# Designing a nanobody against an AsnC/Lrp ligand binding domain protein

The target is a transcription regulator AsnC/Lrp ligand binding domain-containing protein.

Target sequence: MASEAVTKVAWVLIEVDPGMEREVYQQLLELENITETHIVFGPKDIVVKIEFLSEREMTETLIGKMRMVSGIKDTTTMIALEV

Starting nanobody, numbered sequentially along the chain: QVQLVESGGGLVQAGGSLRLSCAASGLTLSGTDMAWFRRAPGKEREFVAAIDWSDGITYYADSVKGRFTISRDHAKNTVSLQMNSLRPEDTAVYYCAAWEETGSRSGGIITGRWYWGQGTRVTVSA

Backbone model:
């Protein structure tokens, strides 16, 4: 019995260092598993959508890759409920 | 209060070595990363190396792989950066950083942010 794994979603709100919005945006475009990246108005600077198959893959994207992006001040990750 | 205090910077000739150290206080370090970033004159701060405090998994910028080693000491609440085969382009102010998270996966929201030390200067002469 073969089945495809169900893709899961998290949304990440990102605050960046002043003046770093475009540089962080460009770095995020290079990362696997990030399927949408937007510079936004409001209390945060960038929103990204992460698609992943496992909690390990989400962790690797958030910890191993996104944190290495220069210019990120903080993130808030909101894990999407499966409906 | 979160405090990160770097030490070990200095002047060294190309090909030489230095060991940087960072003492952390005021943080709950389980579930956090410790890292080193650097800022060269006229450039933006860039990632150098990180270590997950709990499991010891390490990450390196490509420019330093094979030359730099990050390590941690749970008893002393310190992270260190052993820098070997130094080059003039490694000249920078080096910053210790800690990524602290709040919230939980079961709660569906995880917030994280970098805390920064004051920096220690490394100068590599040709």
């Amino acid at each position: 019995m073969a089945s495809e794994a169900v893709t899961k979603v998290a949304w990440v709100l990102i605050e960046v260092d002043p003046g770093m919005e475009r540089e962080v945006y460009q770095q995020l475009l290079e990362l696997e598993n990030i399927t949408e990246t937007h510079i936004v108005f409001g209390p945060k600077d960038i929103v990204v959508k992460i698609e992943f198959l496992s909690e390990r893959e989400m962790t690797e994207t958030l910890i191993g890759k996104m944190r290495m992006v220069s210019g990120i001040k903080d993130t808030t990750t909101m894990i999407a409920l499966e409906v | 209060q979160v405090q990160l205090v770097e030490s070990g910077g200095g002047l060294v000739q190309a090909g030489g070595s230095l060991r940087l150290s960072c003492a952390a206080s005021g943080l709950t370090l389980s579930g956090t990363d410790m890292a080193w970033f650097r800022r060269a004159p006229g450039k933006e701060r860039e990632f150098v190396a990180a270590i997950d405090w709990s499991d010891g998994i390490t990450y390196y910028a490509d420019s330093v792989k094979g030359r730099f080693t990050i390590s941690r000491d749970h008893a002393k609440n310190t992270v260190s950066l052993q820098m070997n085969s130094l080059r003039p382009e490694d000249t920078a102010v080096y910053y210790c950083a800690a990524w602290e998270e709040t919230g939980s996966r079961s709660g569906g929201i995880i917030t994280g942010r970098w805390y920064w030390g004051q920096g220690t200067r490394v100068t590599v002469s040709a």

All structures and effects on binding described here come from computational prediction, and none from a laboratory measurement.

## 1. G to L at position 112

Think of G to L at position 112 as a large downgrade to predicted binding. In the starting design, G112 of CDR3 forms a backbone hydrogen bond with T75 on a target strand. With leucine, the model cannot place the binder reliably. Leucine has the same backbone groups, so the likely problem is a lack of room for its side chain, or a conformation that needs glycine.

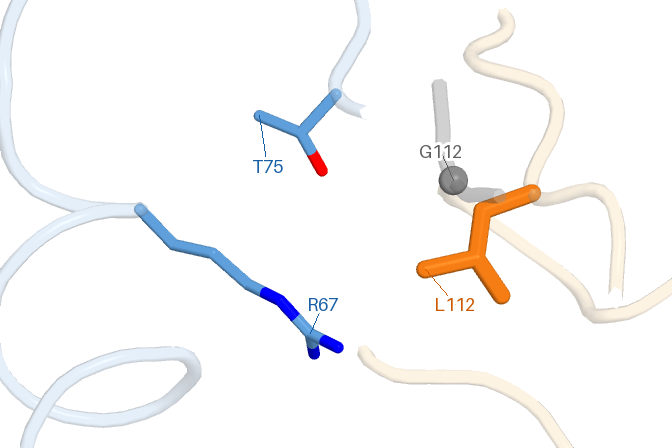
G to L at position 112, laid onto the earlier design's pose, with the old residue in gray, the new one in orange and target R67 and T75 in blue. Dashes in these pictures mark polar contacts in a single prediction; some don't hold up in repeat predictions, and the text doesn't count them.

## 2. E to V at position 101

E to V at position 101, applied to this nanobody, is predicted to yield a far looser binder. CDR3 residue E101 forms a salt bridge with R67 on a target helix, while the valine candidate has no dependable docking arrangement. A short, uncharged side chain presumably cannot replace the glutamate's reach and negative charge.

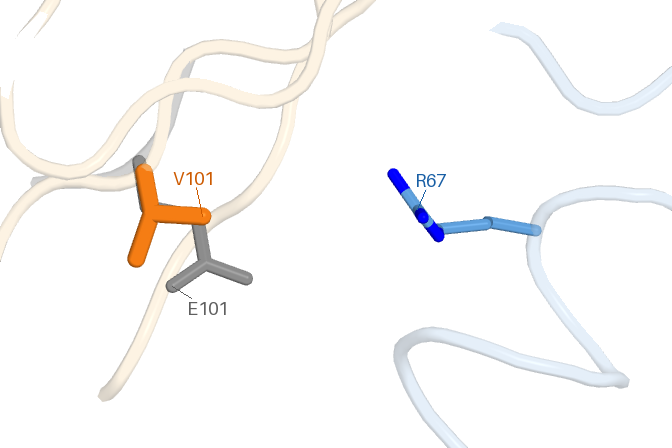
E to V at position 101, shown with target R67.

## 3. W to D at position 99

Predicted binding after W to D at position 99 is far worse than that of the incumbent, which is still the starting design. This CDR3 tryptophan rests against target R67, D74 and T75, and with aspartate no convincing complex emerges. The substitution removes a broad packing surface and may also bring repulsion from target D74.

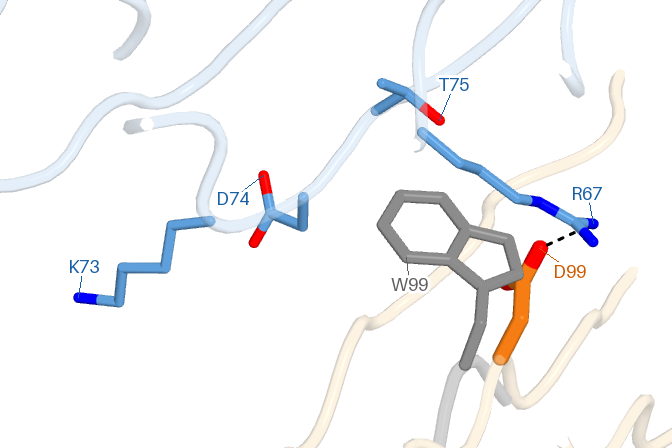
W to D at position 99, with target R67, K73, D74 and T75.

## 4. D to W at position 33

Following D to W at position 33, the modelled complex is much less stable. D33 in CDR1 gives target R67 a second salt bridge. The tryptophan candidate has no trustworthy placement from which to read contacts, but its large ring plausibly crowds an arginine already surrounded by binder W99, E101 and W114.

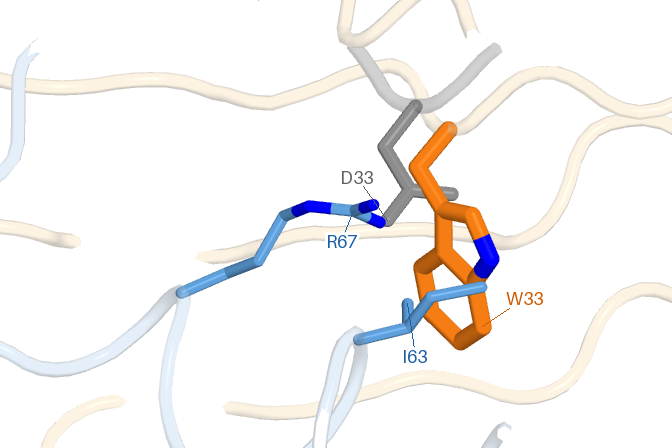
D to W at position 33, with target I63 and R67.

## 5. G to Y at position 108

Think of G to Y at position 108 as a predicted downgrade to binding. G108 in CDR3 pairs its backbone with that of target I79. Tyrosine keeps this hydrogen bond and adds packing against I79, but binder R105 loses its own contact with that residue. The two side chains may compete for one surface, so an added contact need not be a net gain.

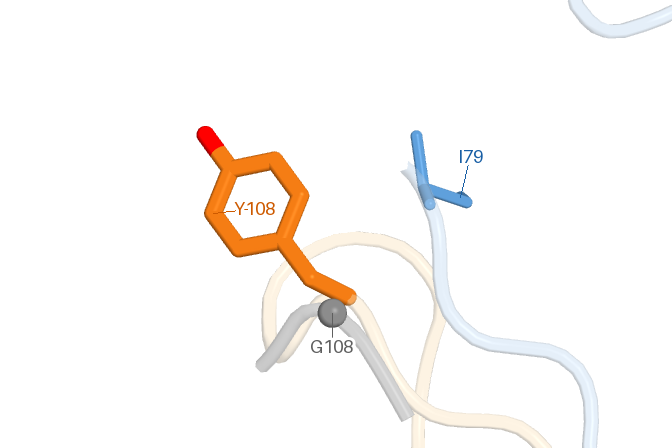
G to Y at position 108, shown with target I79.

## 6. E to D at position 101

Applied to the incumbent, E to D at position 101 yields a looser binder in the prediction. The salt bridge to target R67 disappears, and the aspartate finds no lasting partner on the target. Elsewhere, binder R45 loses its salt bridge to target D17, and binder R105 loses its polar links to target E55 and T59. Charge alone appears insufficient: valine and aspartate both fall short of glutamate's reach.

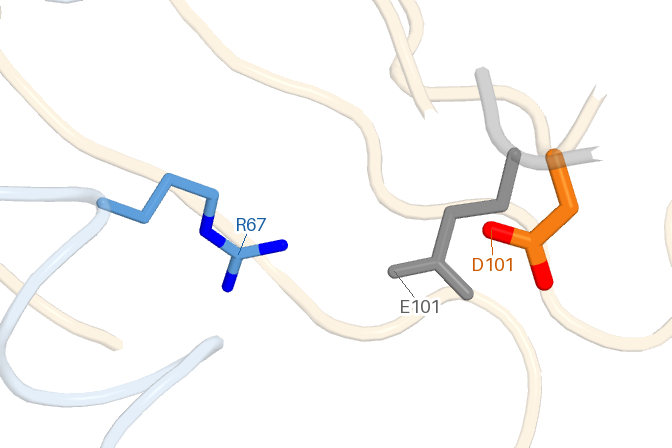
E to D at position 101, shown with target R67.

## 7. W to R at position 99

Computed binding after W to R at position 99 is much worse than the incumbent's. Tryptophan's packing against target R67, D74 and T75 gives way to an uncertain placement of the whole binder. Arginine could in principle pair with target D74, but it would also sit near the positive R67. With both charges faring badly, the aromatic surface looks like the important feature.

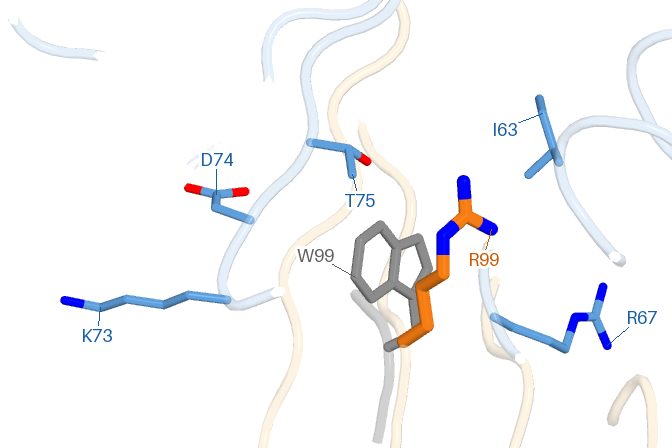
W to R at position 99, with target I63, R67, K73, D74 and T75.

## 8. R to I at position 105

Following R to I at position 105, the complex is predicted to be more stable. The CDR3 arginine makes a salt bridge with target E55, hydrogen bonds to T59 and lies against M58 and I79. Isoleucine simply packs against E55 and M58. Around target R67, binder D33 gains packing and binder W114 gains a hydrogen bond to the backbone.

An exposed salt bridge competes with water, so covering this partly hydrophobic patch with a nonpolar side chain may be worth more. This candidate becomes the incumbent.

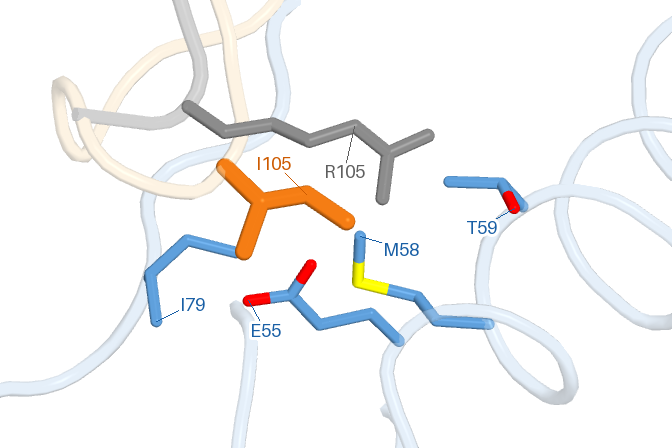
R to I at position 105, with target E55, M58, T59 and I79.

## 9. D to S at position 33

Think of D to S at position 33 as a neutral substitution for predicted binding. Serine replaces aspartate's salt bridge and packing at target R67 with a hydrogen bond. Binder D52 in CDR2 picks up a salt bridge to R67, while binder W114 loses its bond to that residue's backbone. The gains and losses seem to cancel, and the incumbent keeps D33.

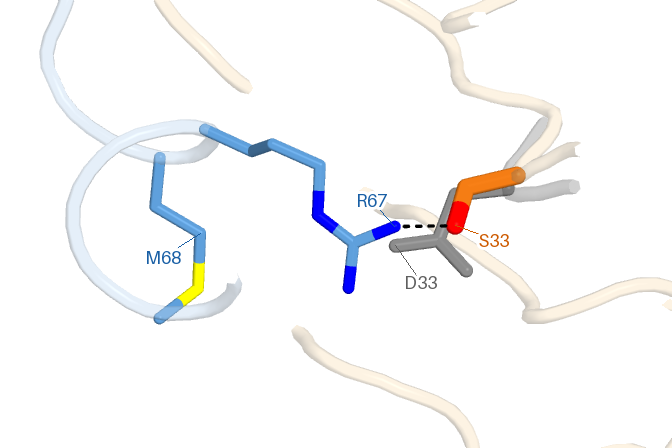
D to S at position 33, with target R67 and M68.

## 10. D to T at position 33

D to T at position 33, applied to the incumbent, is expected to yield a tighter binder. Threonine trades the salt bridge to target R67 for a hydrogen bond, as serine does, but retains the packing. A backbone hydrogen bond between binder framework residue R45 and target S70 also returns. The comparison with serine suggests that the extra methyl group improves the fit without tryptophan's bulk. T33 is carried forward with I105.

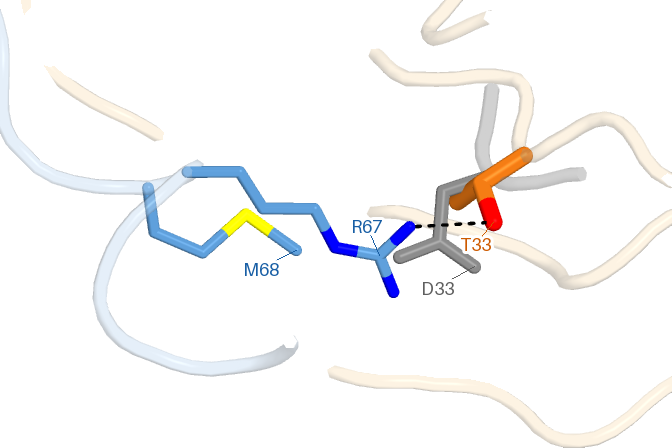
D to T at position 33, with target R67 and M68.

## 11. W to R at position 114

Modelled binding after W to R at position 114 is on par with the incumbent's. W114 in CDR3 leans on target R67, hydrogen bonds to its backbone and shares a backbone bond with target K73. Arginine gives up the packing, keeps both bonds and also reaches the backbones of target V69 and I72. Binder F37 gains contact with target M68 and S70, and binder W99 with target I72. These additions may just offset the missing ring, and W114 stays.

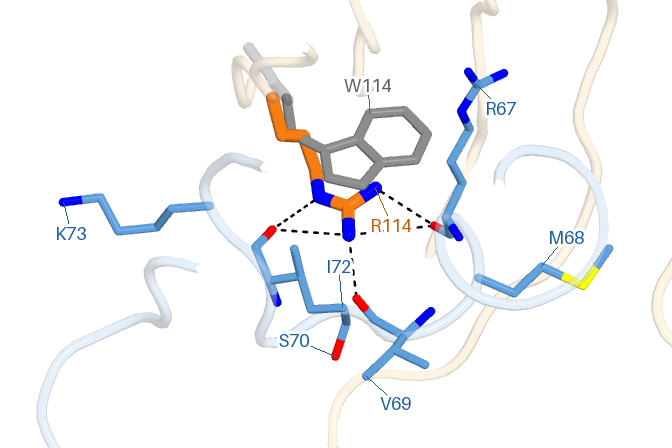
W to R at position 114, with target R67, M68, V69, S70, I72 and K73.

## 12. I to R at position 105

Following I to R at position 105, the computed complex is far less stable. In place of isoleucine's simple packing, arginine recovers its salt bridge to target E55, its hydrogen bond to T59 and its contact with I79, while still touching M58. Binder W99 gains packing against target D74, but binder R45 loses its bond to target S70 and binder T111 its packing against target T76. The reversal supports a nonpolar preference here, now with T33 present, even though arginine's contacts look richer.

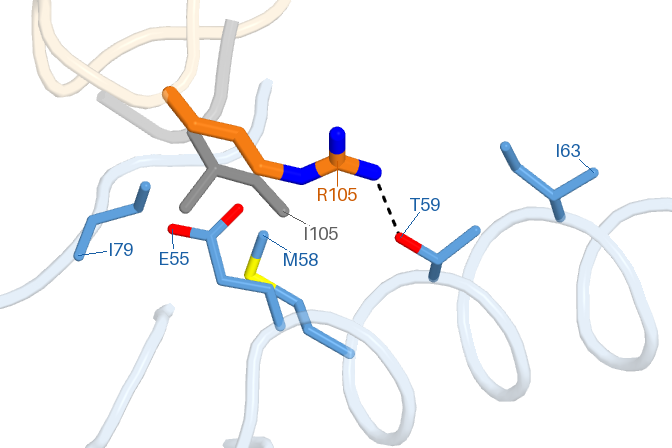
I to R at position 105, with target E55, M58, T59, I63 and I79.

## 13. W to Q at position 114

Think of W to Q at position 114 as a major downgrade to expected binding. Glutamine keeps the backbone bond with target K73 and packs against it, but loses both of tryptophan's interactions with target R67. New packing, by binder F37 against target S70 and binder W99 against target I72 and D74, does not compensate. Tryptophan and arginine both bond to the R67 backbone, so reaching it may be what matters.

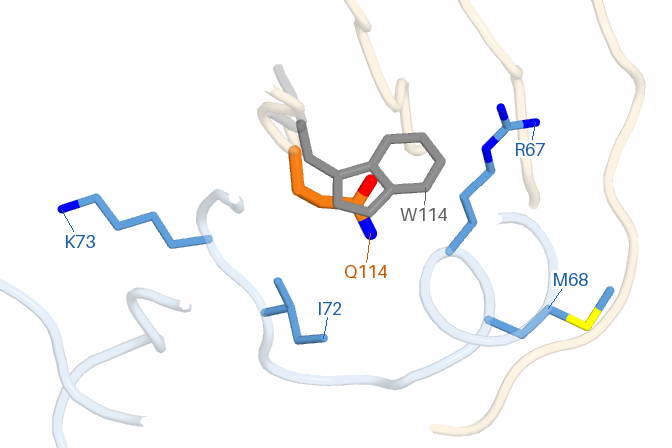
W to Q at position 114, with target R67, M68, I72 and K73.

## 14. R to D at position 113

R to D at position 113, applied to this binder, yields much looser predicted binding. R113 in CDR3 lies against target D74, and the aspartate candidate settles into no reliable orientation. Although the original contact is packing rather than a salt bridge, putting one carboxylate beside another is plausibly repulsive, and the shorter side chain offers less surface.

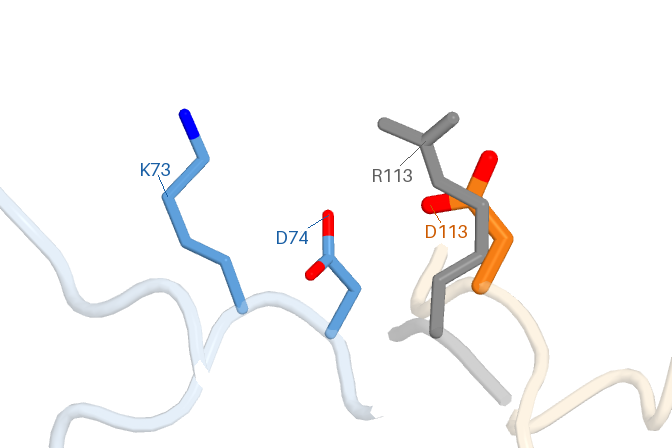
R to D at position 113, laid onto the earlier design's pose, with target K73 and D74.

## 15. W to Q at position 99

Binding after W to Q at position 99 is predicted to be far worse than the incumbent's. Here W99 contacts target R67 and T75, and with glutamine the model finds no credible complex. Because glutamine is neutral, charge repulsion cannot explain all three losses at this position. The more likely common cause is removal of the large, flat ring.

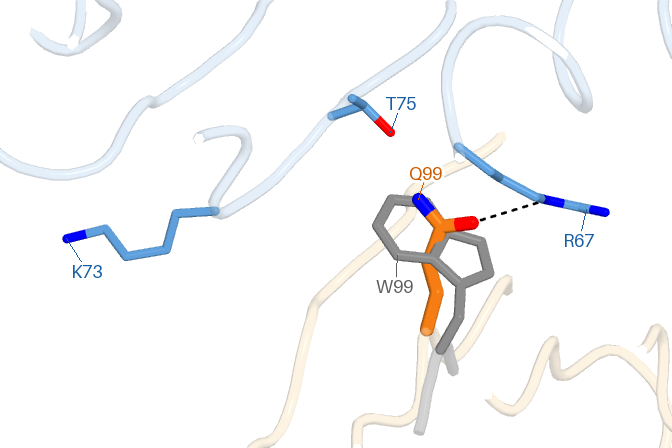
W to Q at position 99, with target R67, K73 and T75.

## 16. T to I at position 111

Following T to I at position 111, the predicted complex is much less stable. T111 in CDR3 packs against target T76 in the incumbent and hydrogen bonds to it in the starting design. Isoleucine leaves the binding arrangement unresolved. Both side chains are beta-branched, so the lost hydroxyl or the added bulk could be responsible, but the contacts do not explain so large an effect.

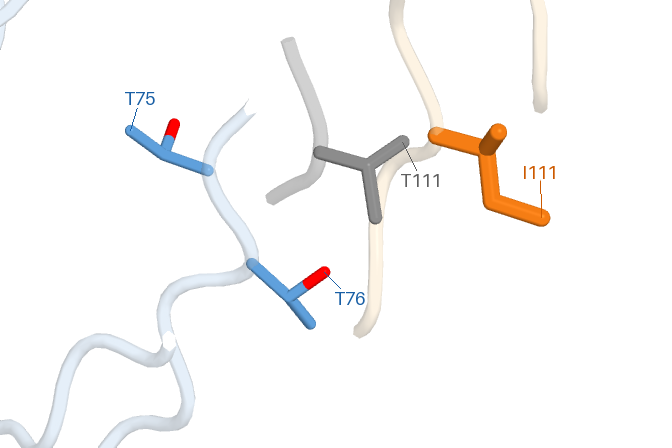
T to I at position 111, laid onto the earlier design's pose, with target T75 and T76.

## 17. I to F at position 105

Think of I to F at position 105 as an upgrade to predicted binding. Phenylalanine keeps isoleucine's packing against E55 and M58 on the target helix and extends to target strand residues F52 and I79. Its ring appears to span more of the hydrophobic patch without the cost of partly burying a charge, as arginine would. F105 is carried forward.

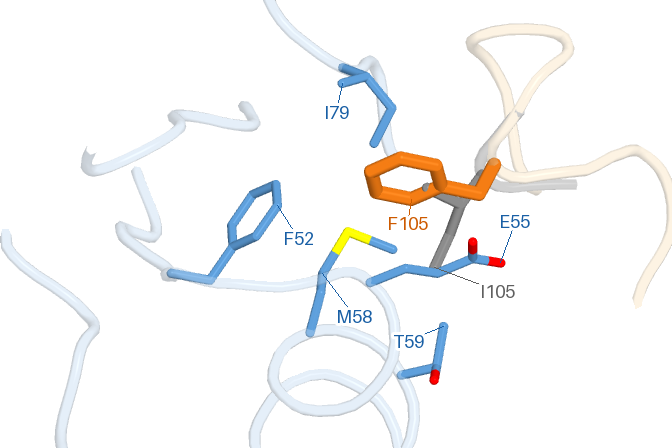
I to F at position 105, with target F52, E55, M58, T59 and I79.

## The resulting design

Candidate 17 is the best overall, with far better predicted binding than the starting nanobody. It differs from the start by D to T at position 33 and R to F at position 105.

Final sequence: QVQLVESGGGLVQAGGSLRLSCAASGLTLSGTTMAWFRRAPGKEREFVAAIDWSDGITYYADSVKGRFTISRDHAKNTVSLQMNSLRPEDTAVYYCAAWEETGSFSGGIITGRWYWGQGTRVTVSA

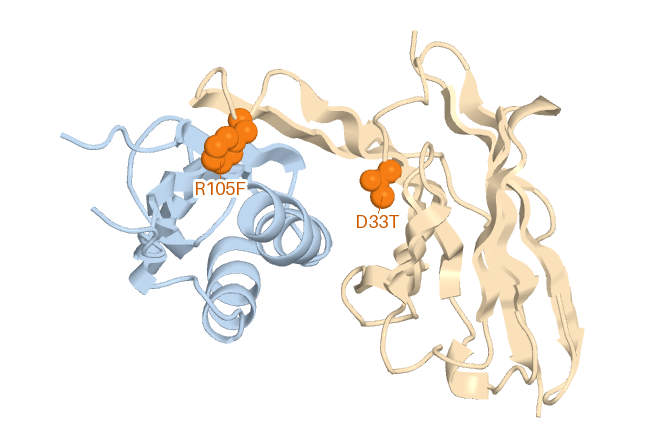
The whole final complex, with the target in pale blue, the binder in pale orange and the side chains that differ from the start as orange spheres.

## What this target wants from a binder

The predictions favor a CDR3 that pairs with the target strand, joining the backbones of binder G108, I110, G112 and W114 to target I79, T77, T75 and K73, respectively. They favor keeping both glycines, along with T111 and R113. Binder R45, F47, A50 and Y59 add contacts around target D17, M68 and S70, although no candidate tests their importance.

Around target R67, the preferred binder residues are a large aromatic W99, a small hydrogen-bonding T33, and tryptophan or arginine at 114 to reach the target backbone. Glutamate is favored at 101 in the starting design, though D52 supplies the salt bridge to R67 in the final one. At the target patch formed by F52, E55, M58 and I79, binder position 105 does best with a hydrophobic side chain: phenylalanine ahead of isoleucine, and isoleucine ahead of arginine.

The predictions argue against bulky replacements at binder positions 33, 108, 111 and 112, shorter side chains at 101, an acid at 113, glutamine at 114 and loss of the ring at 99.